# Tuning a nanobody against a BrnT family toxin

The target, a BrnT family toxin from the Rhizobium/Agrobacterium group: MRKHGVGFQTAIRIFENAVLSWVDERAAYGELRHHTIGQIEGVVFLAVIHTDRAGKIRLISARPANRRERKRYDEEIRKRVEP

The starting nanobody (VHH): QVQLQESGGGLVQAGGSLRLSCVASGRSISTLAMVWFRQAPGKERKFVAAIIGDYTAYAESVKGRFTISRDNAKNTVHLQMNSLKPEDTAVYYCHSNDLYPNKEYWGKGTQVTVSS

Predicted starting complex, target first:
Amino acid sequence: MRKHGVGFQTAIRIFENAVLSWVDERAAYGELRHHTIGQIEGVVFLAVIHTDRAGKIRLISARPANRRERKRYDEEIRKRVEP
Amino acid sequence: QVQLQESGGGLVQAGGSLRLSCVASGRSISTLAMVWFRQAPGKERKFVAAIIGDYTAYAESVKGRFTISRDNAKNTVHLQMNSLKPEDTAVYYCHSNDLYPNKEYWGKGTQVTVSS
Repeated sequence: MRKHGVGFQTAIRIFENAVLSWVDERAAYGELRHHTIGQIEGVVFLAVIHTDRAGKIRLISARPANRRERKRYDEEIRKRVEP
Repeated sequence: QVQLQESGGGLVQAGGSLRLSCVASGRSISTLAMVWFRQAPGKERKFVAAIIGDYTAYAESVKGRFTISRDNAKNTVHLQMNSLKPEDTAVYYCHSNDLYPNKEYWGKGTQVTVSS
């Protein structure tokens, strides 16, 4: 049963498809947090929080994307000129 | 710019093993999400395995048989495929998501053929 998060083995499946990432500039010194939105098989939309420290990606949390995040993903991915 | 080159495909009998390699250039693979897909003739491309950071994921059909791993020193991702079955026959593609600047990269593929 999911409470507030998604297992990381499931979450990394969003990288099967195009993802939309941006930086949360409110992050602590030396550890920027990045938000990545993606989807699995067109049905499950996830928001994955991760950091890049010393050239290594570390997953922090994963949860279902909210409606605004899904909408932003759809809008931004449709804007891309090249598949 | 990231370039991906797969190798290690070939013809193998059912029950056998192969080890695929994907060499990346242009970026360190430690900063990339690396994914293996496969595409059988006349079928859609399907997820096989992924590695990002220290996390791995596998398609249910390959769990326990395939292992994805990374060698940062050689900038290479491997897919160890054991207990191969005829249904594993496909072109295997290495794929990367470069999160910064939100780009995807694909290799040209390597053929794996498993005979019964």

The site combined a helix of the toxin (F8, I12, F15, E16), the loop after it, and strands carrying S21, H50, K56, I57 and L59. All three of the nanobody's CDR loops reached it, and framework residues F37 and F47 lay against the toxin's E16. Residues are numbered sequentially along each chain, not by an antibody scheme.

Every structure and binding outcome here was computed, and none was measured. Each mutant was made from the working design, the best so far, and compared with it.

## 1. G53Y

G53Y, in CDR2, was predicted to impair binding. The glycine had only grazed the toxin's I57, and with tyrosine the complex could not be modelled reliably. There may have been no room for a ring, or the loop may have needed glycine's flexibility. G53 stayed.

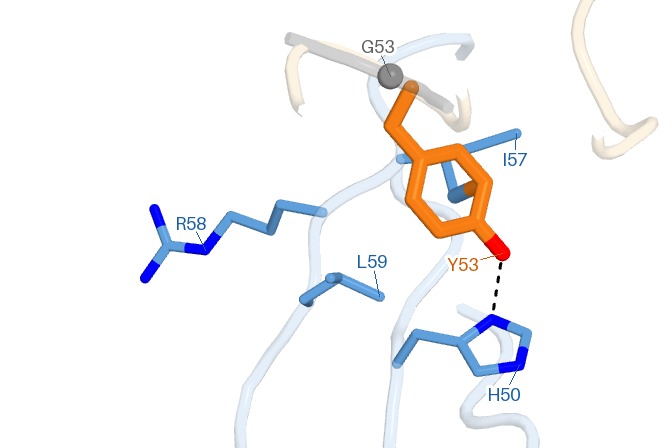
G53Y is shown near the toxin's H50, I57, R58 and L59, with the old side chain gray, the new one orange and target residues blue. Dashes in these pictures mark polar contacts in a single prediction; a bond that most other predictions lack is treated as absent in the text.

## 2. V35K

V35K, in CDR1, was computed to be unfavorable. Valine had rested against the toxin's F15, whereas the lysine mutant found no convincing binding position. A long, charged side chain probably suited that aromatic neighbor poorly, and V35 was retained.

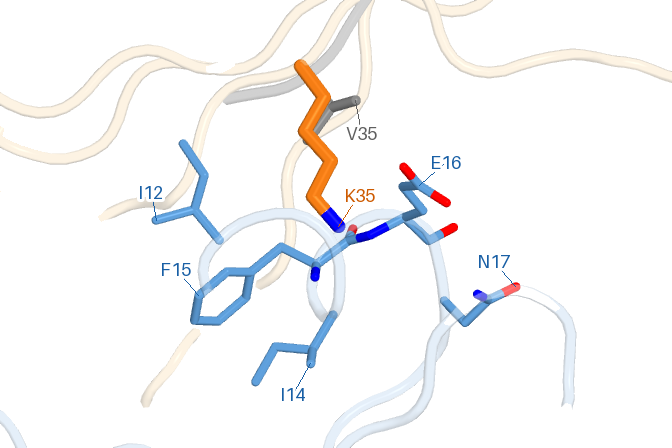
V35K is shown near the toxin's I12, F15 and E16, with the mutant laid onto the earlier pose.

## 3. L32M/N97S/N102H

With L32M/N97S/N102H, predicted affinity was lower. L32 in CDR1 had hardly reached the toxin's I57, but in CDR3, N97 had hydrogen-bonded to the backbone of the toxin's F15, and N102 to that of its S21. The mutant's placement was uncertain. Losing the asparagines was a plausible cause, though no single mutation could be blamed, and the set was dropped.

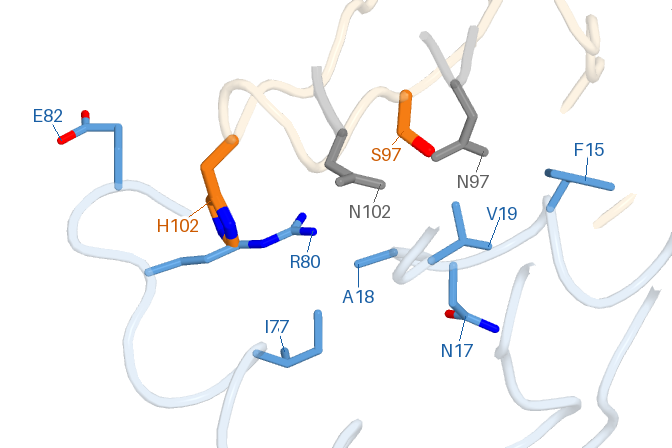
N97S and N102H are shown near the toxin's F15, N17, V19 and R80, with the mutant laid onto the earlier pose.

## 4. I52V

I52V, in CDR2, was predicted to strengthen binding. Valine touched the same hydrophobic patch as isoleucine: the toxin's I12, F15 and I57. The contacts therefore did not explain the gain, although one less methyl group may have eased a tight fit. This mutant became the working design.

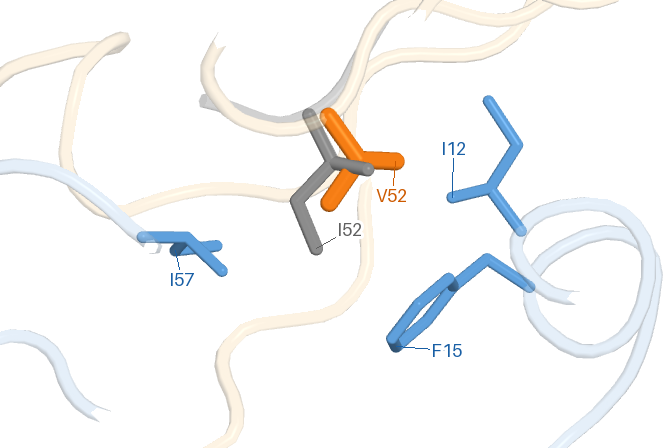
I52V is shown with the toxin's I12, F15 and I57.

## 5. A33S

A33S, in CDR1, was computed to be favorable. Serine lay against the toxin's F15 as alanine had, while the nanobody's V35 lost touch with that ring. The added hydroxyl formed no evident hydrogen bond to the target, leaving the benefit unexplained. S33 was carried forward.

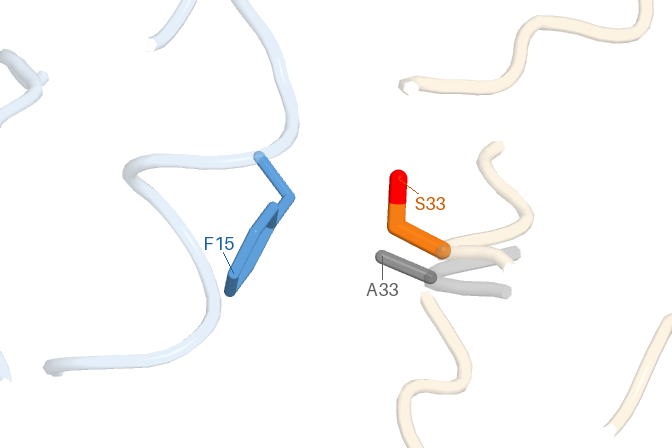
A33S is shown beside the toxin's F15.

## 6. L99P

L99P, in CDR3, was predicted to destabilize the complex. Leucine had contacted the toxin's F15 and S21, while proline met its H50 instead. The nanobody's S30 gained a backbone hydrogen bond with the toxin's I57, but its Y55 and E104 lost their bonds to the backbone of the toxin's L59 and A18. In this setting the losses apparently outweighed the gains, and L99 remained.

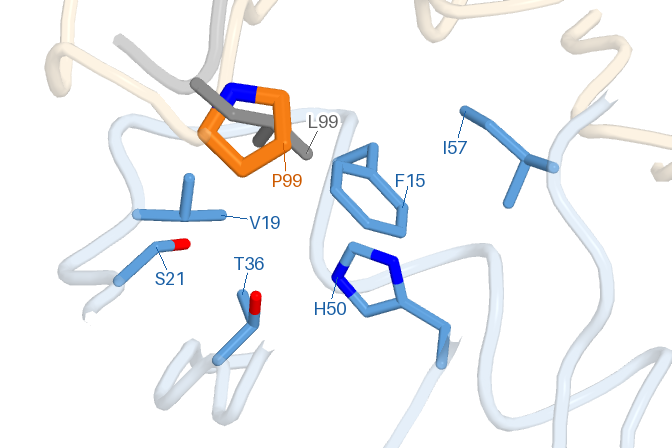
L99P is shown among the toxin's F15, V19, S21 and H50.

## 7. Y55E/L99P/P101E

Y55E/L99P/P101E was predicted to improve binding. In CDR2, glutamate kept tyrosine's contacts with the toxin's F8, I12 and L59, presumably through its methylene groups, but not the hydrogen bond to L59. In CDR3, P99 again moved to the toxin's H50, and position 101 had no lasting target contact before or after. The nanobody's S30 again bonded to the toxin's I57, while its E104 lost the bond to A18 and its D54 lay less closely against the toxin's K56.

Since L99P alone had been unfavorable, the gain probably depended on one or both glutamates, though the contacts did not reveal how. All three mutations entered the working design.

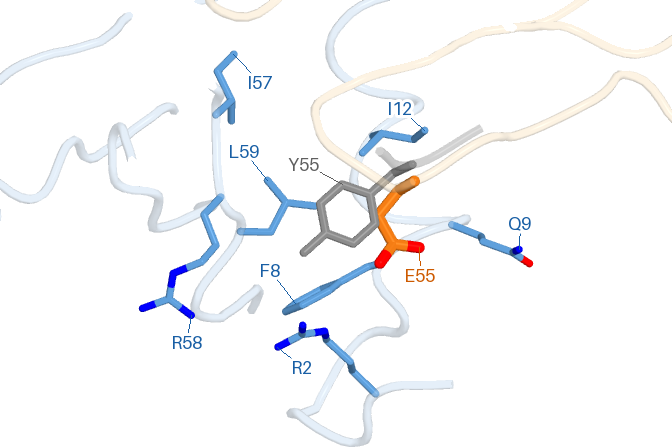
Y55E is shown near the toxin's F8, I12 and L59.

## 8. M34T/Y100R

For M34T/Y100R, predicted affinity was higher. In CDR3, tyrosine had leaned on the toxin's H34 and hydrogen-bonded to its D52. Arginine instead formed a salt bridge with D52, pairing opposite charges. Position 34 in CDR1 made no persistent target contact with either residue, but its neighbor V35 now touched the toxin's F15 and E16. Either mutation could have been responsible, and both were kept.

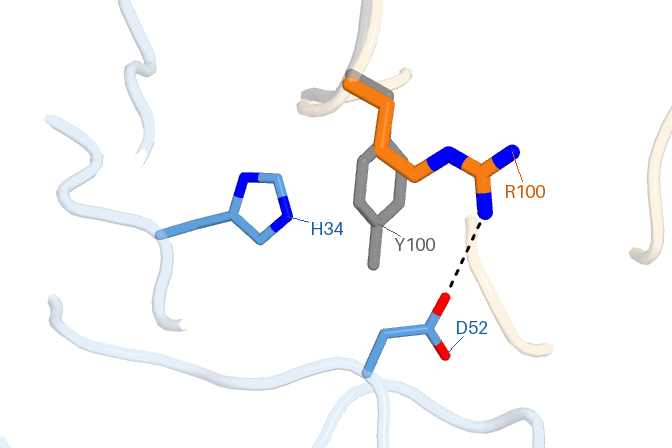
Y100R is shown with the toxin's H34 and D52.

## 9. N102Y

N102Y, in CDR3, was predicted to weaken binding greatly. Asparagine had nestled against the toxin's L20 and S21, hydrogen-bonding to the backbone of S21, while its own backbone bonded to the toxin's R80. Tyrosine touched the toxin's S21 and W22 but kept neither bond, and the nanobody's V35 slipped off F15. A bulky ring seemed a poor substitute for a compact amide along this strand, so N102 stayed.

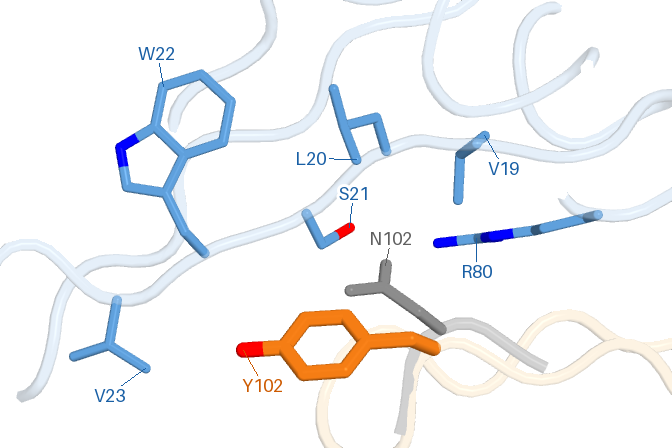
N102Y is shown near the toxin's L20, S21, W22 and R80.

## 10. V52I/E55Y/E104Q

V52I/E55Y/E104Q was computed to be strongly unfavorable. It restored the starting CDR2 residues facing the toxin's F8, I12, F15 and I57, and removed a CDR3 charge beside its A18. No dependable model of the complex emerged. The result agreed with the earlier preference for valine at 52, but the three effects could not be separated. None of the mutations was adopted.

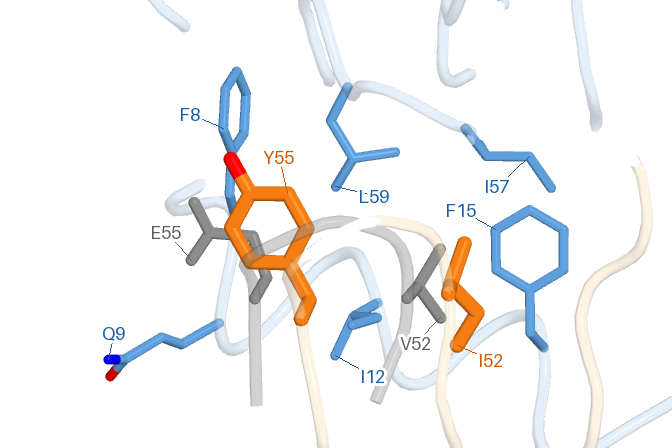
V52I and E55Y are shown with the toxin's F8, I12, F15, I57 and L59.

## 11. S30N/T56S

S30N/T56S left predicted affinity about the same. In CDR1, asparagine lost serine's hydrogen bond to the toxin's G55 but kept the contact with its K56 and the backbone-to-backbone bond with its I57. In CDR2, threonine and serine alike only brushed the toxin's Q9 and I12. The G55 bond appeared dispensable, and the working design was unchanged.

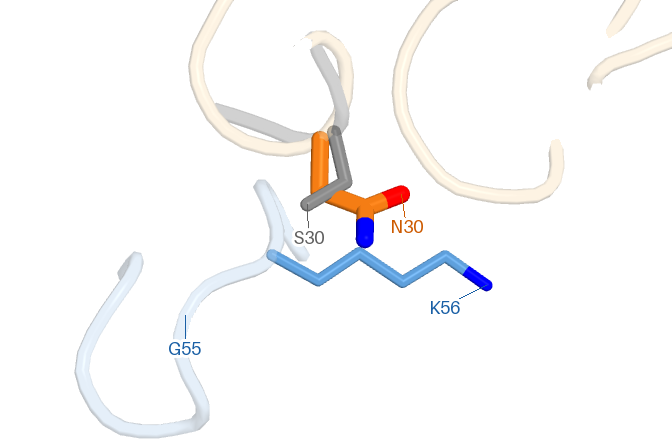
S30N is shown beside the toxin's G55 and K56.

## 12. V52L

V52L, in CDR2, was predicted to impair binding. Leucine retained the toxin's I12, F15 and I57 and also reached its L59. However, the nanobody's S30 drew away from the toxin's K56, and its V35 from F15. As isoleucine had also fared worse than valine, extra bulk here probably disturbed the surrounding fit. V52 was kept.

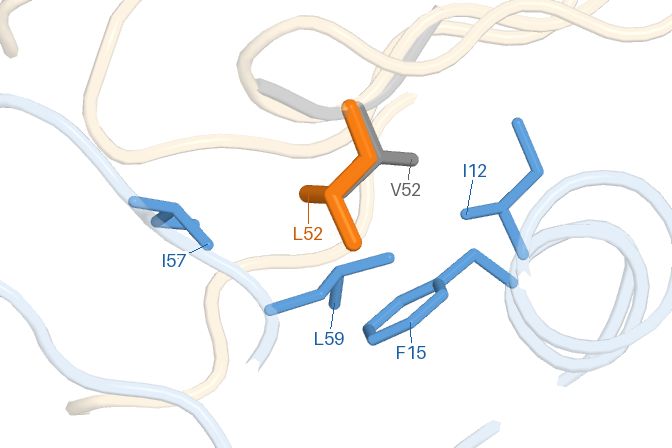
V52L is shown with the toxin's I12, F15, I57 and L59.

## 13. V35A

With V35A, in CDR1, predicted affinity was lower. Alanine gave up valine's contacts with the toxin's F15 and E16. The nanobody's H95 came up against E16, but its N102 lost the toxin's L20. Taken with V35K, this suggested a need for a nonpolar side chain large enough to reach the helix. Valine stayed.

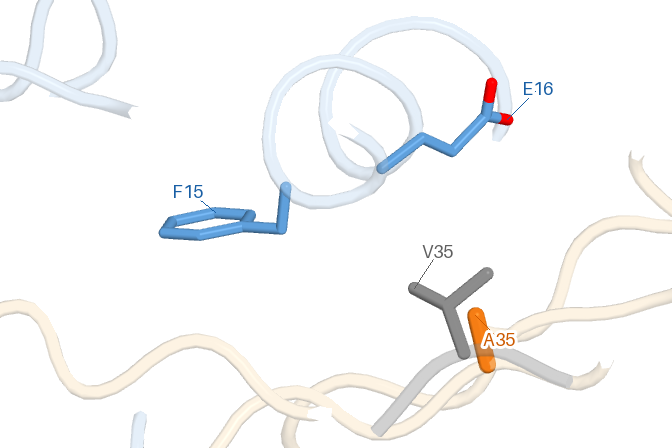
V35A is shown beside the toxin's F15 and E16.

## 14. N102E

N102E, in CDR3, was predicted to destabilize the complex severely. Glutamate only skimmed the toxin's S21, and the hydrogen bonds to its S21 and R80 disappeared. A carboxylate cannot donate a hydrogen bond as an amide can, and, like tyrosine, glutamate is longer than asparagine. Both substitutions pointed to a need for a short amide, and N102 was retained.

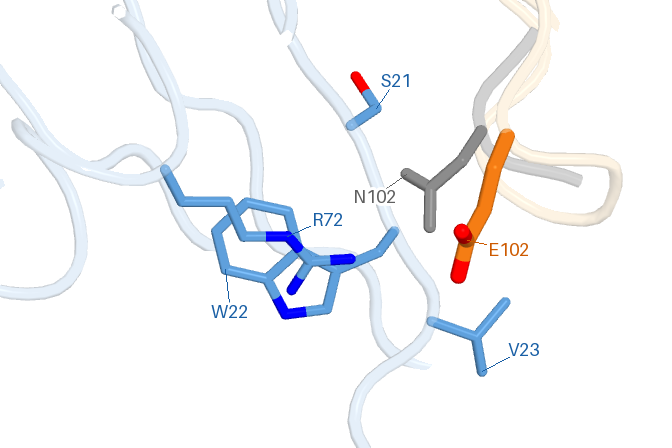
N102E is shown near the toxin's S21, W22, V23 and R72, with the old binder laid onto the new pose.

## 15. S30L

S30L, in CDR1, made little difference to predicted binding. Like asparagine before it, leucine lost the bond to the toxin's G55 while preserving the K56 contact and the backbone bond with I57. The main chain probably mattered more here than the side chain. The working design kept serine.

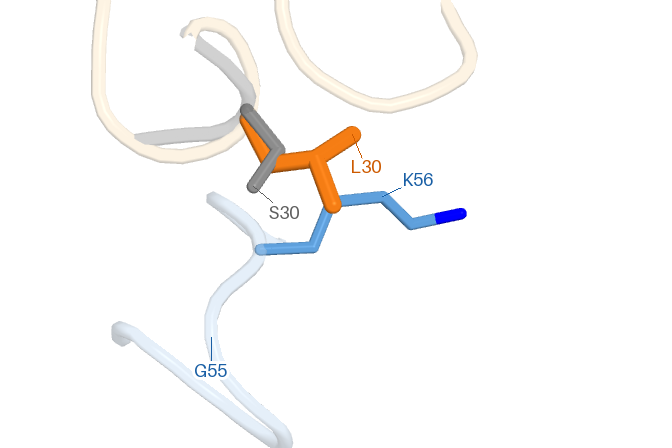
S30L is shown beside the toxin's G55 and K56.

## 16. R100P

R100P, in CDR3, was computed to be roughly neutral. Proline gave up the salt bridge with the toxin's D52 and settled against its H34. Either the new contact and a stiffer loop compensated, or the salt bridge had contributed little, a further reason not to credit it with the gain in mutant 8. R100 remained.

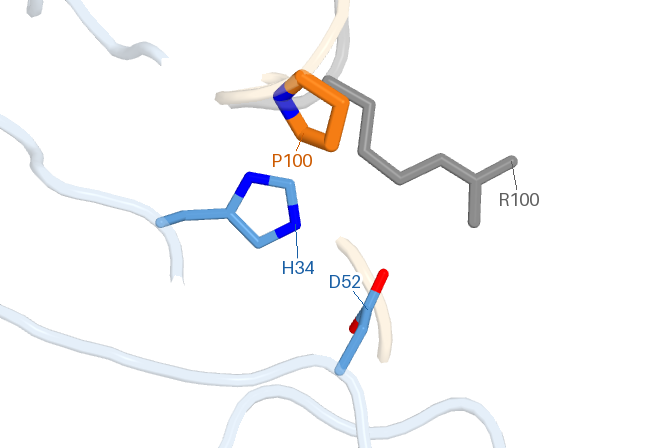
R100P is shown with the toxin's H34 and D52.

## 17. S30D/S33N/D54L

For S30D/S33N/D54L, predicted affinity was much lower. In CDR1, D30 lost the hydrogen bonds to the toxin's G55 and I57, while N33 still touched its F15. In CDR2, L54 forfeited the salt bridge with the toxin's K56 and met its R58 instead. The nanobody's V35 and V52 lost the toxin's E16 and I57, respectively. The nanobody's R70 no longer sat near the like-charged K56, but any relief was evidently insufficient. The grip on this strand seemed to have loosened, with no one mutation isolated as the cause, and the set was discarded.

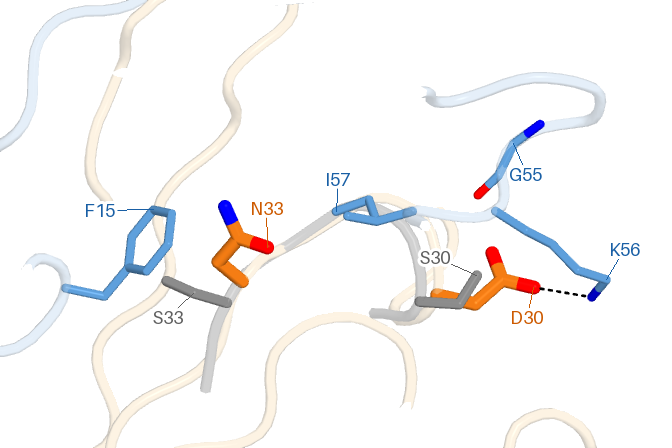
S30D and S33N are shown near the toxin's F15, G55, K56 and I57.

## 18. N97D

N97D, in CDR3, was predicted to weaken binding sharply. Asparagine had hydrogen-bonded to the backbone of the toxin's F15 and N17 and lain against its F15 and V19. With aspartate, the nanobody could not be placed with confidence. The two residues are nearly the same shape, so the likely cause was trading a hydrogen-bond donor for a negative charge in a close-fitting spot. N97 stayed.

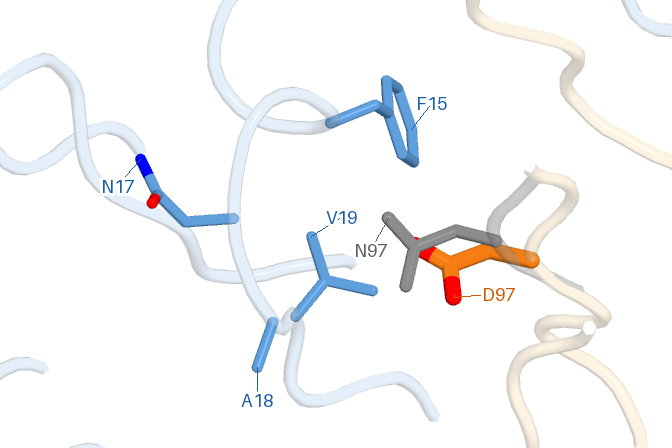
N97D is shown with the toxin's F15, N17, A18 and V19.

## The final design

The best design overall was mutant 8, which carried A33S/M34T/I52V/Y55E/L99P/Y100R/P101E. Its interface was modelled with confidence, and its predicted affinity was far higher than the starting nanobody's.

Its sequence: QVQLQESGGGLVQAGGSLRLSCVASGRSISTLSTVWFRQAPGKERKFVAAIVGDETAYAESVKGRFTISRDNAKNTVHLQMNSLKPEDTAVYYCHSNDPRENKEYWGKGTQVTVSS

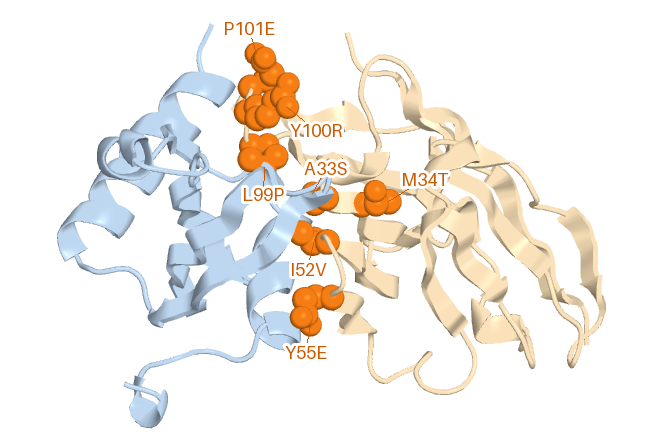
The whole final complex is shown with the target pale blue, the binder pale orange and the side chains that differ from the start as orange spheres.

## What this target wants from a binder

The predictions favored compact side chains around the toxin's I12, F15 and I57: valine at nanobody positions 35 and 52, serine at 33 and glycine at 53. They also favored asparagine at 97 and 102, where the amides hydrogen-bonded to the toxin's backbone at F15, N17 and S21.

The nanobody's F37 and F47 covered the toxin's E16, and its D54 paired with the toxin's K56, though none of these was tested alone. Its E55, P99 and E101 were favored only as a group, as were T34 and R100. Position 30 tolerated asparagine or leucine, which preserved its backbone bond, and position 100 tolerated proline.

The changes to avoid, according to the predictions, were extra bulk at nanobody positions 52 or 53, lysine or alanine at 35, and above all an acid at 97 or 102 or an aromatic ring at 102.